The target is a bacterial BLUF domain-containing protein.

Target sequence: MHHIIYLSLAVKPFTSEQLEKLLAVARRRNTELAITGILFYGNERFLQVLEGEEEAVRAVYASIKRDPRHQNIITYANKPITQRAFTLP

Starting nanobody, numbered sequentially along the chain: QVQLQESGGGLVQPGGSLRLSCAASGTSSGELLMGWYRQAPGKERELVASILFFGYTQYAESVEGRFTISRDNVKNTLYLQMNSLKPEDTAMYYCRDDMTDSWGQGTQVTVSS

Predicted complex (target, then binder):
């Protein structure tokens, strides 16, 4: 079991519609990969927690870091954990 | 915009303890990611400790085991308990809300014999 926590700055403000689409895609992906966590957006910043198997979490984070819609990504944690803190994808 | 007010700094002898407080007011982001930073004369401001809304904490290696970050959600107050203080801990200490990039004015901590 592994987690990644990061903060990033959106390149442009997301609209409510863009956020809903982002969340729908993320929840589908996370469900398929058994990833749980949470995503916040405010003040043009994303704060996200990803929990799951190391390979899956790392692969998703690599894709997140390549996404051109945000920048200035700061990793607060990237390490093994003993149990999940969140139950929802 | 959240407003942050630090307090609790002062002069203390090596080995002593202080508890810093940071009161939050105004428009809030829910205090999702808060931290204490410090800046010594001639140095860049550095992260000392962070706390996330679900209780995850992270510390700079230089303070781990000696400092404890916590918060009181009822009072909207962030704390930094500093034990076993060293002269190297002398700095201006700042509270920050990382989600809003909001800073307090700072409180001076001086560790001197």
């Amino acid at each position: 079991m592994h987690h990644i926590i990061y903060l990033s700055l959106a390149v442009k403000p997301f609209t409510s519609e863009q956020l809903e689409k982002l969340l729908a895609v993320a929840r589908r992906r996370n469900t398929e990969l058994a990833i749980t966590g949470i995503l916040f957006y405010g003040n043009e910043r994303f704060l996200q927690v990803l929990e799951g198997e190391e390979e899956a979490v790392r692969a998703v984070y690599a894709s997140i870091k390549r996404d051109p819609r945000h920048q200035n990504i700061i990793t607060y944690a990237n390490k093994p954990i003993t149990q999940r803190a969140f139950t929802l994808p | 915009q959240v407003q942050l007010q630090e307090s609790g700094g002062g002069l203390v002898q090596p080995g002593g303890s202080l508890r810093l407080s940071c009161a939050a007011s105004g428009t809030s982001s829910g205090e999702l990611l808060m931290g204490w930073y410090r800046q010594a004369p001639g140095k860049e401001r550095e992260l000392v400790a962070s706390i996330l809304f679900f209780g995850y904490t992270q510390y700079a290696e230089s303070v781990e085991g000696r400092f404890t970050i916590s918060r009181d959600n009822v009072k909207n107050t962030l704390y930094l308990q500093m034990n076993s203080l060293k002269p190297e801990d002398t700095a201006m200490y700042y509270c920050r809300d990382d989600m809003t990039d909001s800073w307090g004015q700072g409180t001076q901590v001086t560790v001197s014999s």

Every structure and binding effect described here is inferred by computation, and none has been observed in an experiment.

Problem: What does p.Gln58Glu, in the binder's CDR2, do to binding?

Solution: It is predicted to be tolerated, with no clear gain, so the starting design remains the parent sequence. Gln58 only grazes target Tyr76, whereas Glu58 lies against target Ala77 and forms a salt bridge with target Lys79. Binder Asp101 also pairs with target Arg45. These favorable-looking contacts bring no net benefit here.

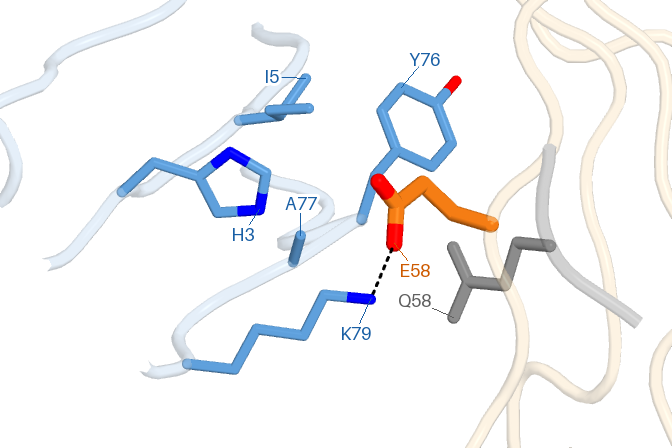
The p.Gln58Glu site, with the old side chain in gray, the new one in orange, and target residues including Tyr76, Ala77 and Lys79 in blue. In every panel, a dashed line is a polar contact in that particular model; the text follows the consensus of the predictions, so the two can differ.

Problem: How does p.Glu31Leu in CDR1 compare with the parent sequence?

Solution: Predicted affinity is about the same, and the mutation is not kept. Neither side chain makes a lasting contact with the target, which probably explains why trading a charge for a hydrocarbon matters so little.

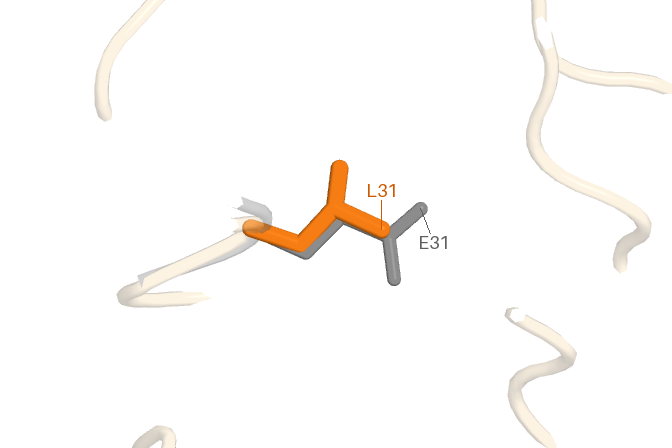
The p.Glu31Leu site, with no target residue near enough to draw.

Problem: What happens when p.Tyr56Phe in CDR2 is combined with p.Asp101Asn in CDR3?

Solution: This variant is expected to be a weaker binder and is dropped. In the parent sequence, Tyr56 rests against target His3, Ile5, Ala77 and Lys79, while Asp101 brushes target Arg45. The variant cannot be placed reliably on the target. Losing the hydroxyl or the negative charge could be responsible, but the two effects cannot be separated.

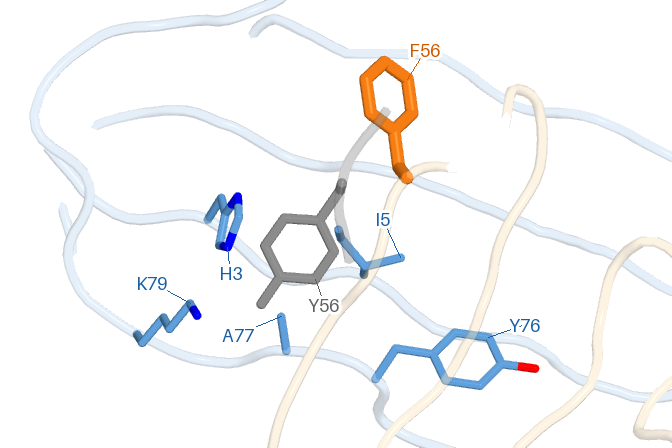
The p.Tyr56Phe site with target His3, Ile5, Tyr76, Ala77 and Lys79.

Problem: What follows from p.Met99Leu in CDR3?

Solution: Predicted affinity is lower, so Met99 stays. Methionine lies against target Arg45 and Leu47, while leucine is left with a backbone hydrogen bond to Arg45. A new salt bridge between binder Glu64 and target Lys79 suggests that the binder has shifted. The flexible, unbranched methionine may fit this surface in a way that branched leucine cannot.

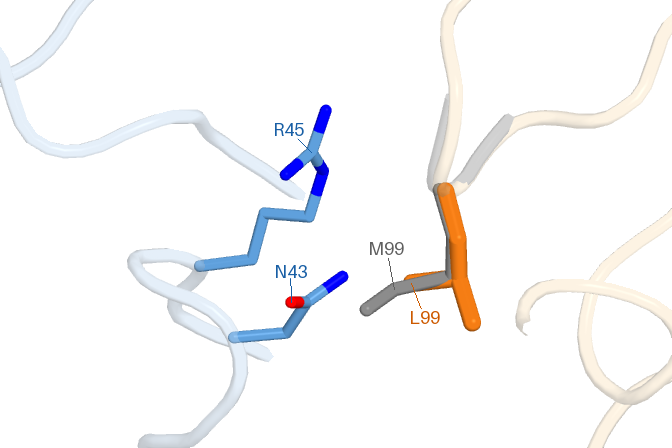
The p.Met99Leu site with target Asn43 and Arg45, the old binder superimposed on the new pose.

Problem: How does the binder respond to p.Asp98Phe in CDR3?

Solution: The mutation is predicted to be severely damaging and is discarded. Asp98 forms a hydrogen bond with target Tyr76, and with phenylalanine no dependable binding arrangement emerges. Either the bond matters or the ring is too large for the space.

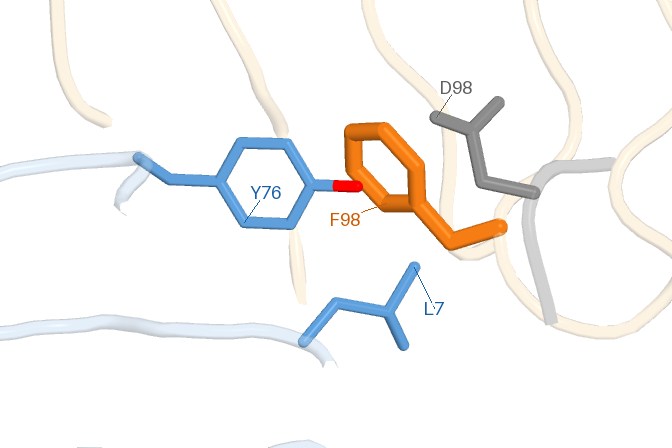
The p.Asp98Phe site with target Leu7 and Tyr76.

Problem: And what about p.Asp98Ala at the same position?

Solution: It is predicted to be advantageous, and this variant becomes the parent sequence. Alanine gives up the hydrogen bond and makes only light contact with target Leu7, Arg45 and Tyr76. The bond is therefore dispensable, and bulk is the likelier trouble with phenylalanine. Alanine may also avoid the cost of stripping water from a carboxylate in a partly nonpolar spot.

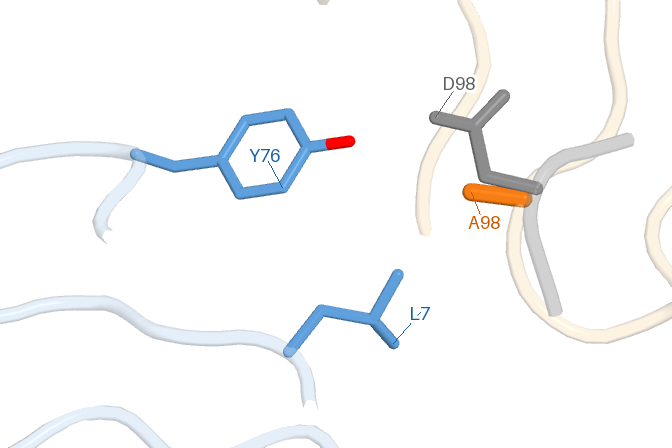
The p.Asp98Ala site with target Leu7 and Tyr76.

Problem: What is the joint effect of p.Ser50His and p.Leu52Asp in CDR2?

Solution: Predicted affinity is far lower, and neither mutation is retained. Ser50 sits against target Tyr76, and Leu52 against target Ile5 and Leu47, but the variant has no well-defined position on the target. Histidine could crowd the tyrosine, and aspartate brings charge to a hydrophobic patch. Either or both could be at fault.

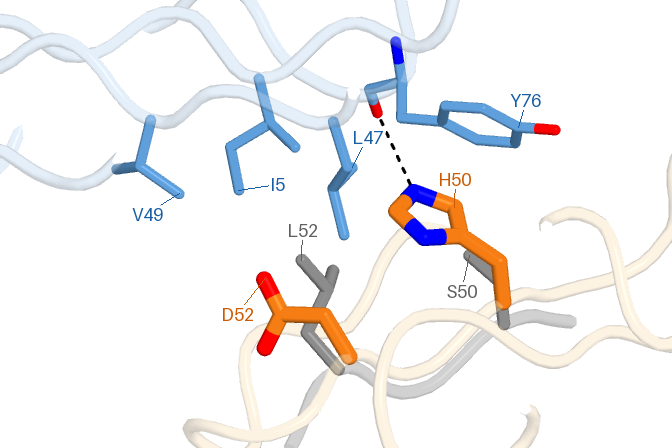
The p.Ser50His and p.Leu52Asp sites with target Ile5, Leu47, Val49 and Tyr76.

Problem: What does p.Gly30Arg do in CDR1?

Solution: It is predicted to be tolerated, leaving the parent sequence as it is. Gly30 has no steady partner on the target, and arginine only skims target Phe40. The position seems peripheral enough to take a long, charged side chain.

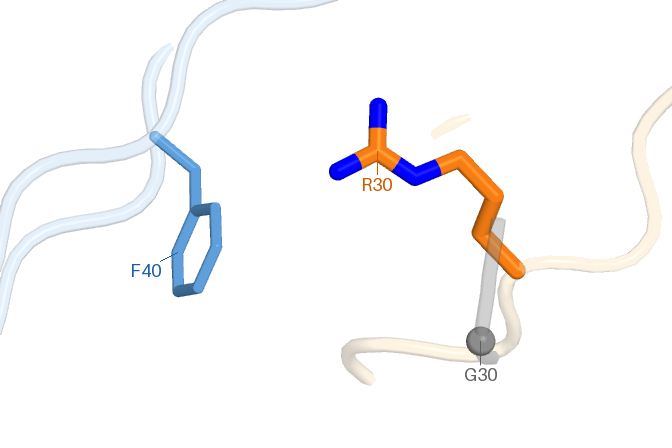
The p.Gly30Arg site with target Phe40.

Problem: How does a variant with p.Ser50Arg fare?

Solution: It is expected to be a much weaker binder and is set aside. The small serine fits against target Tyr76, whereas arginine yields no trustworthy model of the complex. With Leu52 intact, this variant shows that a change at position 50 can be enough to disrupt the prediction, probably because there is little room.

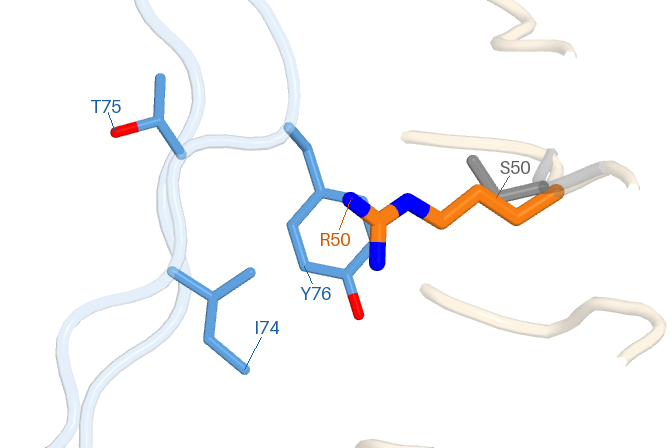
The p.Ser50Arg site with target Ile74, Thr75 and Tyr76, the variant superimposed on the earlier design's pose.

Problem: What is the effect of p.Phe53Gly in CDR2?

Solution: The mutation is predicted to be highly damaging, so Phe53 stays. Its ring nestles against target Ile38, Phe40 and Phe86, and with glycine the binding mode becomes uncertain. Removing the side chain presumably leaves this hydrophobic cluster uncovered.

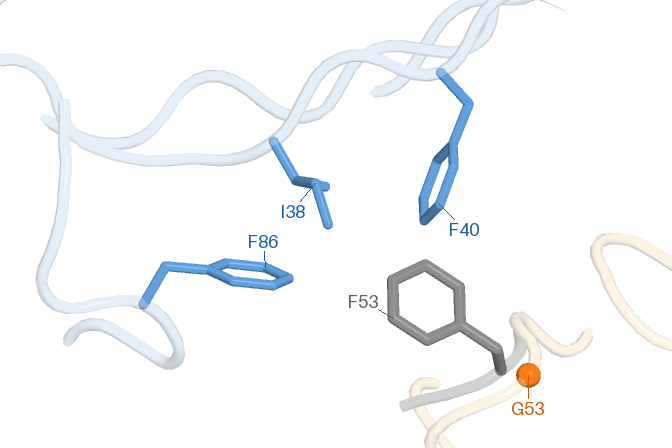
The p.Phe53Gly site with target Ile38, Phe40 and Phe86.

Problem: What if the mutation is p.Phe53Ile instead?

Solution: Predicted affinity is again far lower, and phenylalanine is retained. Isoleucine is hydrophobic, yet it gives no reliable fit to replace the ring's contacts with target Ile38, Phe40 and Phe86. Together, the two variants suggest that the site needs the reach and flat shape of an aromatic side chain.

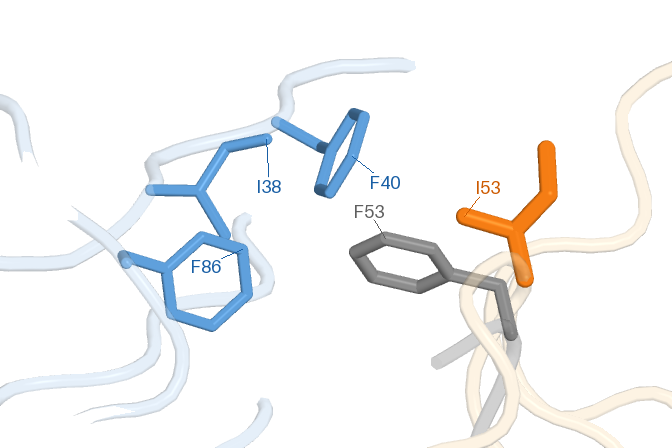
The p.Phe53Ile site with target Ile38, Phe40 and Phe86.

Problem: Next door in CDR2, what does p.Phe54Gly do?

Solution: This variant is expected to be a far weaker binder and is rejected. Phe54 covers target Val49, Ala85 and Phe86, and without it the complex cannot be modelled with confidence. The neighboring rings at 53 and 54 both meet Phe86 and appear to form a shared hydrophobic anchor.

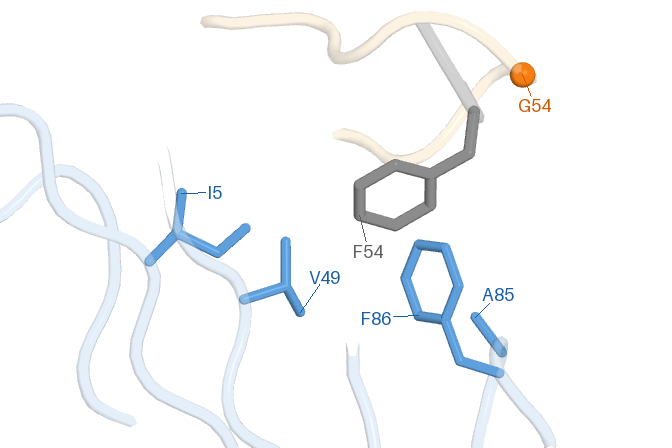
The p.Phe54Gly site with target Ile5, Val49, Ala85 and Phe86.

Problem: How does p.Thr100Ser in CDR3 affect binding?

Solution: Predicted affinity is essentially unchanged, and the parent sequence stands. Threonine and serine both just reach target Asn43, so the methyl group seems to contribute little. Binder Tyr56 gains contact with target Lys79, to no evident advantage.

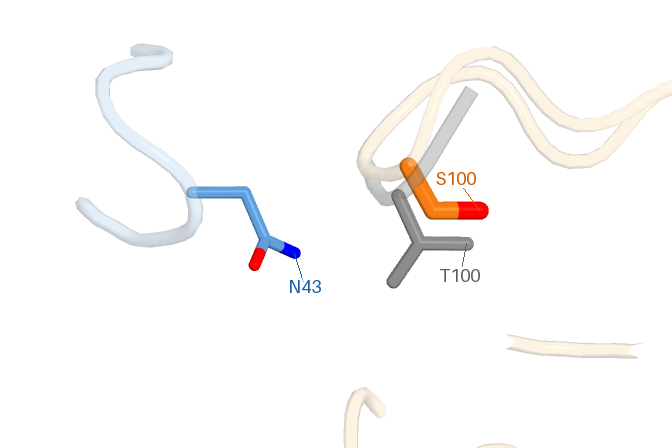
The p.Thr100Ser site with target Asn43.

Problem: What about p.Thr100Met?

Solution: This mutation is predicted to be advantageous and joins Ala98 in the parent sequence. The glancing contact with target Asn43 becomes a hydrogen bond through the backbone of Met100, so methionine may act by letting the loop settle differently. Binder Tyr56 again meets target Lys79, but serine produces that contact too, making it an unlikely explanation.

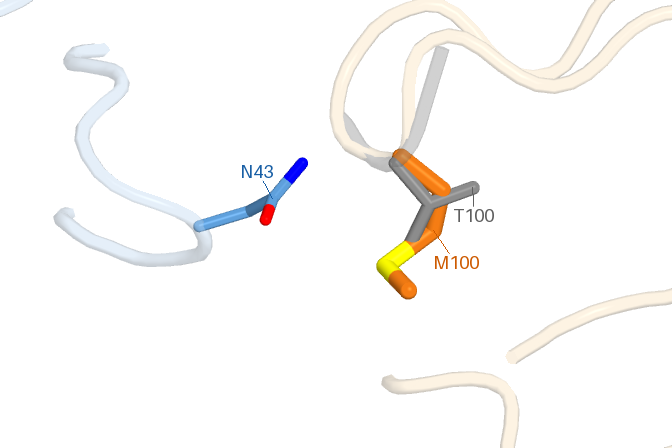
The p.Thr100Met site with target Asn43.

Problem: Back in CDR2, what comes of p.Phe54Arg?

Solution: Predicted affinity is much lower, and the variant is dropped. Arginine keeps contact with target Phe86 and forms a hydrogen bond to the backbone of Ala85, but loses the ring's contact with Val49. Binder Leu52 parts from target Ile5, and binder Gln58 loses a hydrogen bond to the backbone of target Tyr76. The binder's framework residues Tyr37 and Leu47 gain contacts with that tyrosine, but these apparently cannot offset the disturbed hydrophobic patch.

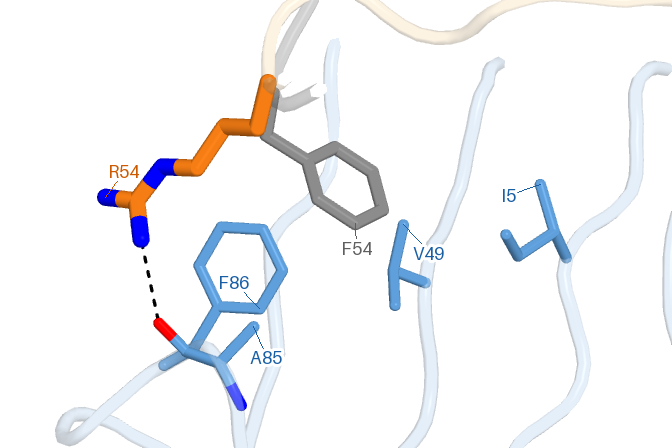
The p.Phe54Arg site with target Ile5, Val49, Ala85 and Phe86.

Problem: What does p.Gln58Glu do now that the parent sequence carries Ala98 and Met100?

Solution: This time the variant is expected to be a stronger binder, and it becomes the parent sequence. Position 58 trades its hydrogen bond with the backbone of target Tyr76 for a salt bridge with target Lys79, and binder Tyr56 gains a hydrogen bond to target His3. The salt bridge also forms in the earlier, neutral variant, so it cannot be the whole explanation. The value of a mutation appears to depend on how the rest of the binder sits.

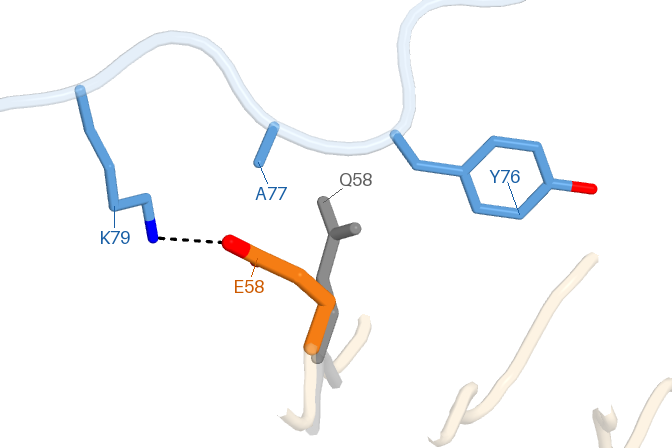
The p.Gln58Glu site with target Tyr76, Ala77 and Lys79.

Problem: How do p.Glu31Leu and p.Phe54Tyr perform together?

Solution: Predicted affinity is higher, and both pass into the parent sequence. Position 31 still has no stable target contact, while Tyr54 preserves the ring's contacts with target Val49, Ala85 and Phe86. These unchanged contacts do not explain the gain. Leu31 alone is neutral in an earlier background, but Tyr54 is not tested alone, so neither can be given the credit.

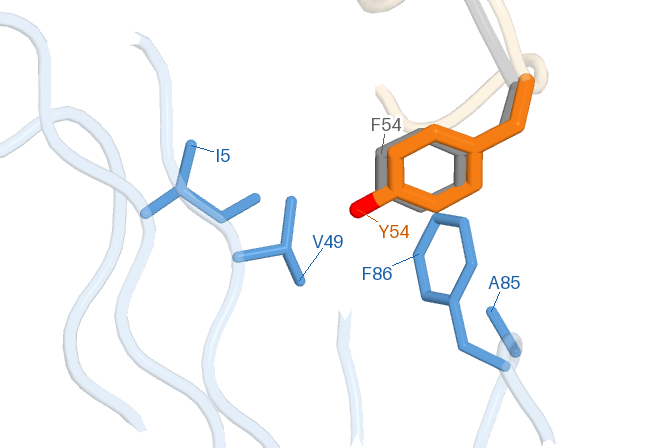
The p.Phe54Tyr site with target Ile5, Val49, Ala85 and Phe86.

Problem: What is the consequence of p.Tyr54Asp?

Solution: It is predicted to be damaging, and Tyr54 stays. Aspartate loses target Val49 and only brushes Ala85 and Phe86. Binder Leu33 and Leu52 also lose their respective contacts with target Leu7 and Ile5. As with glycine and arginine, the likely cause is the absence of a ring to cover this nonpolar surface.

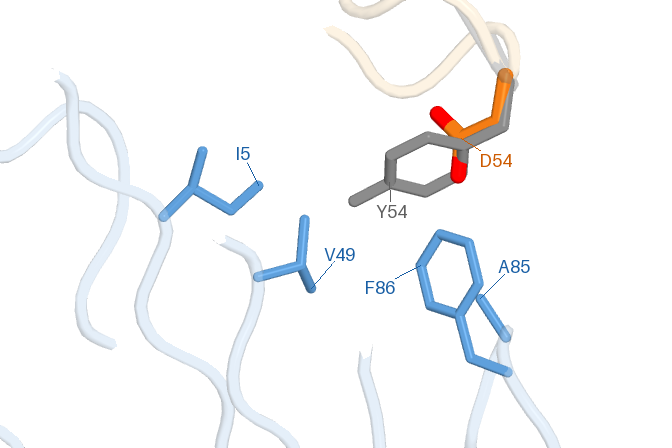
The p.Tyr54Asp site with target Ile5, Val49, Ala85 and Phe86.

Problem: What does p.Gly30Ile do in CDR1?

Solution: It is predicted to be tolerated without clear benefit and is not adopted. Neither residue holds a contact with the target. Binder Met100 gains contact with target Asn43, while binder Leu33 loses target Leu7. As with arginine, the side chain at position 30 seems to matter little.

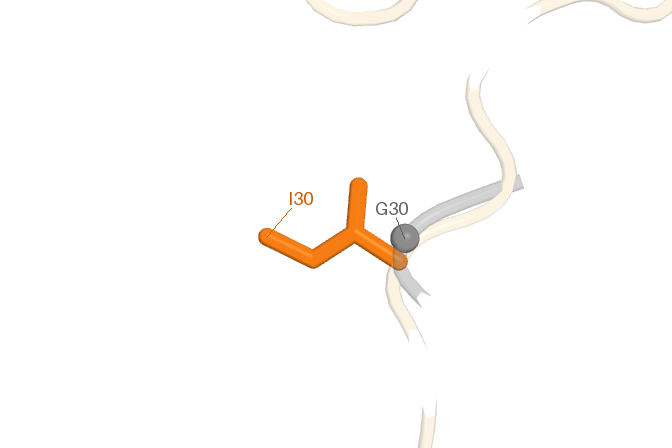
The p.Gly30Ile site, with no target residue near enough to draw.

The best design overall carries p.Glu31Leu, p.Phe54Tyr, p.Gln58Glu, p.Asp98Ala and p.Thr100Met. It is expected to be a much stronger binder than the starting nanobody, and its interface is modelled with confidence.

Final sequence: QVQLQESGGGLVQPGGSLRLSCAASGTSSGLLLMGWYRQAPGKERELVASILFYGYTEYAESVEGRFTISRDNVKNTLYLQMNSLKPEDTAMYYCRDAMMDSWGQGTQVTVSS

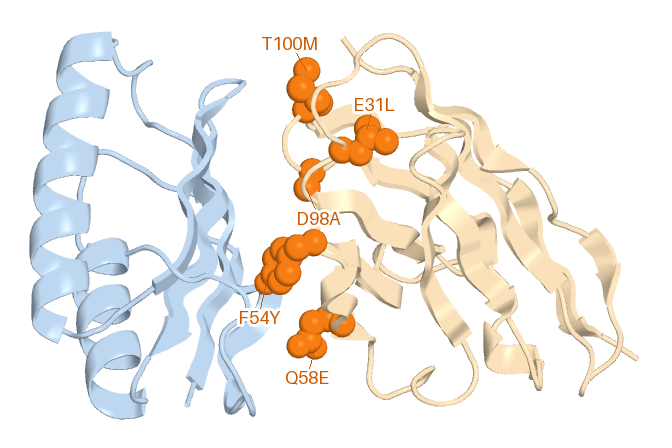
The whole final complex, with the target in pale blue, the binder in pale orange and the side chains that differ from the start as orange spheres.

The predictions favor a binder that covers the hydrophobic face of this target's strands and the adjoining loop. Aromatic rings carry much of that interface: binder Phe53 against target Ile38, Phe40 and Phe86, and binder Tyr54 or Phe54 against target Val49, Ala85 and Phe86. Binder Leu32, Leu33 and Leu52 extend the nonpolar surface over target Phe40, Leu7, Ile5 and Leu47. Near target Tyr76, which the framework also contacts, small side chains are preferred, namely serine at binder position 50 and alanine at 98.

In CDR3, the models favor Met99 against target Gly42, Arg45 and Leu47, and Met100 with its backbone bonded to target Asn43. Polar pairs complete the final interface: binder Tyr56 with target His3, Glu58 with Lys79, and Asp101 with Arg45. The benefit of Glu58 depends on the background, and Tyr56 and Asp101 are tested only together. Binder positions 30 and 31 appear permissive. The predictions argue against bulk at 50 or 98, leucine at 99, loss of the ring at 53 or 54, and charged side chains on the hydrophobic patch, even when they bring a new hydrogen bond.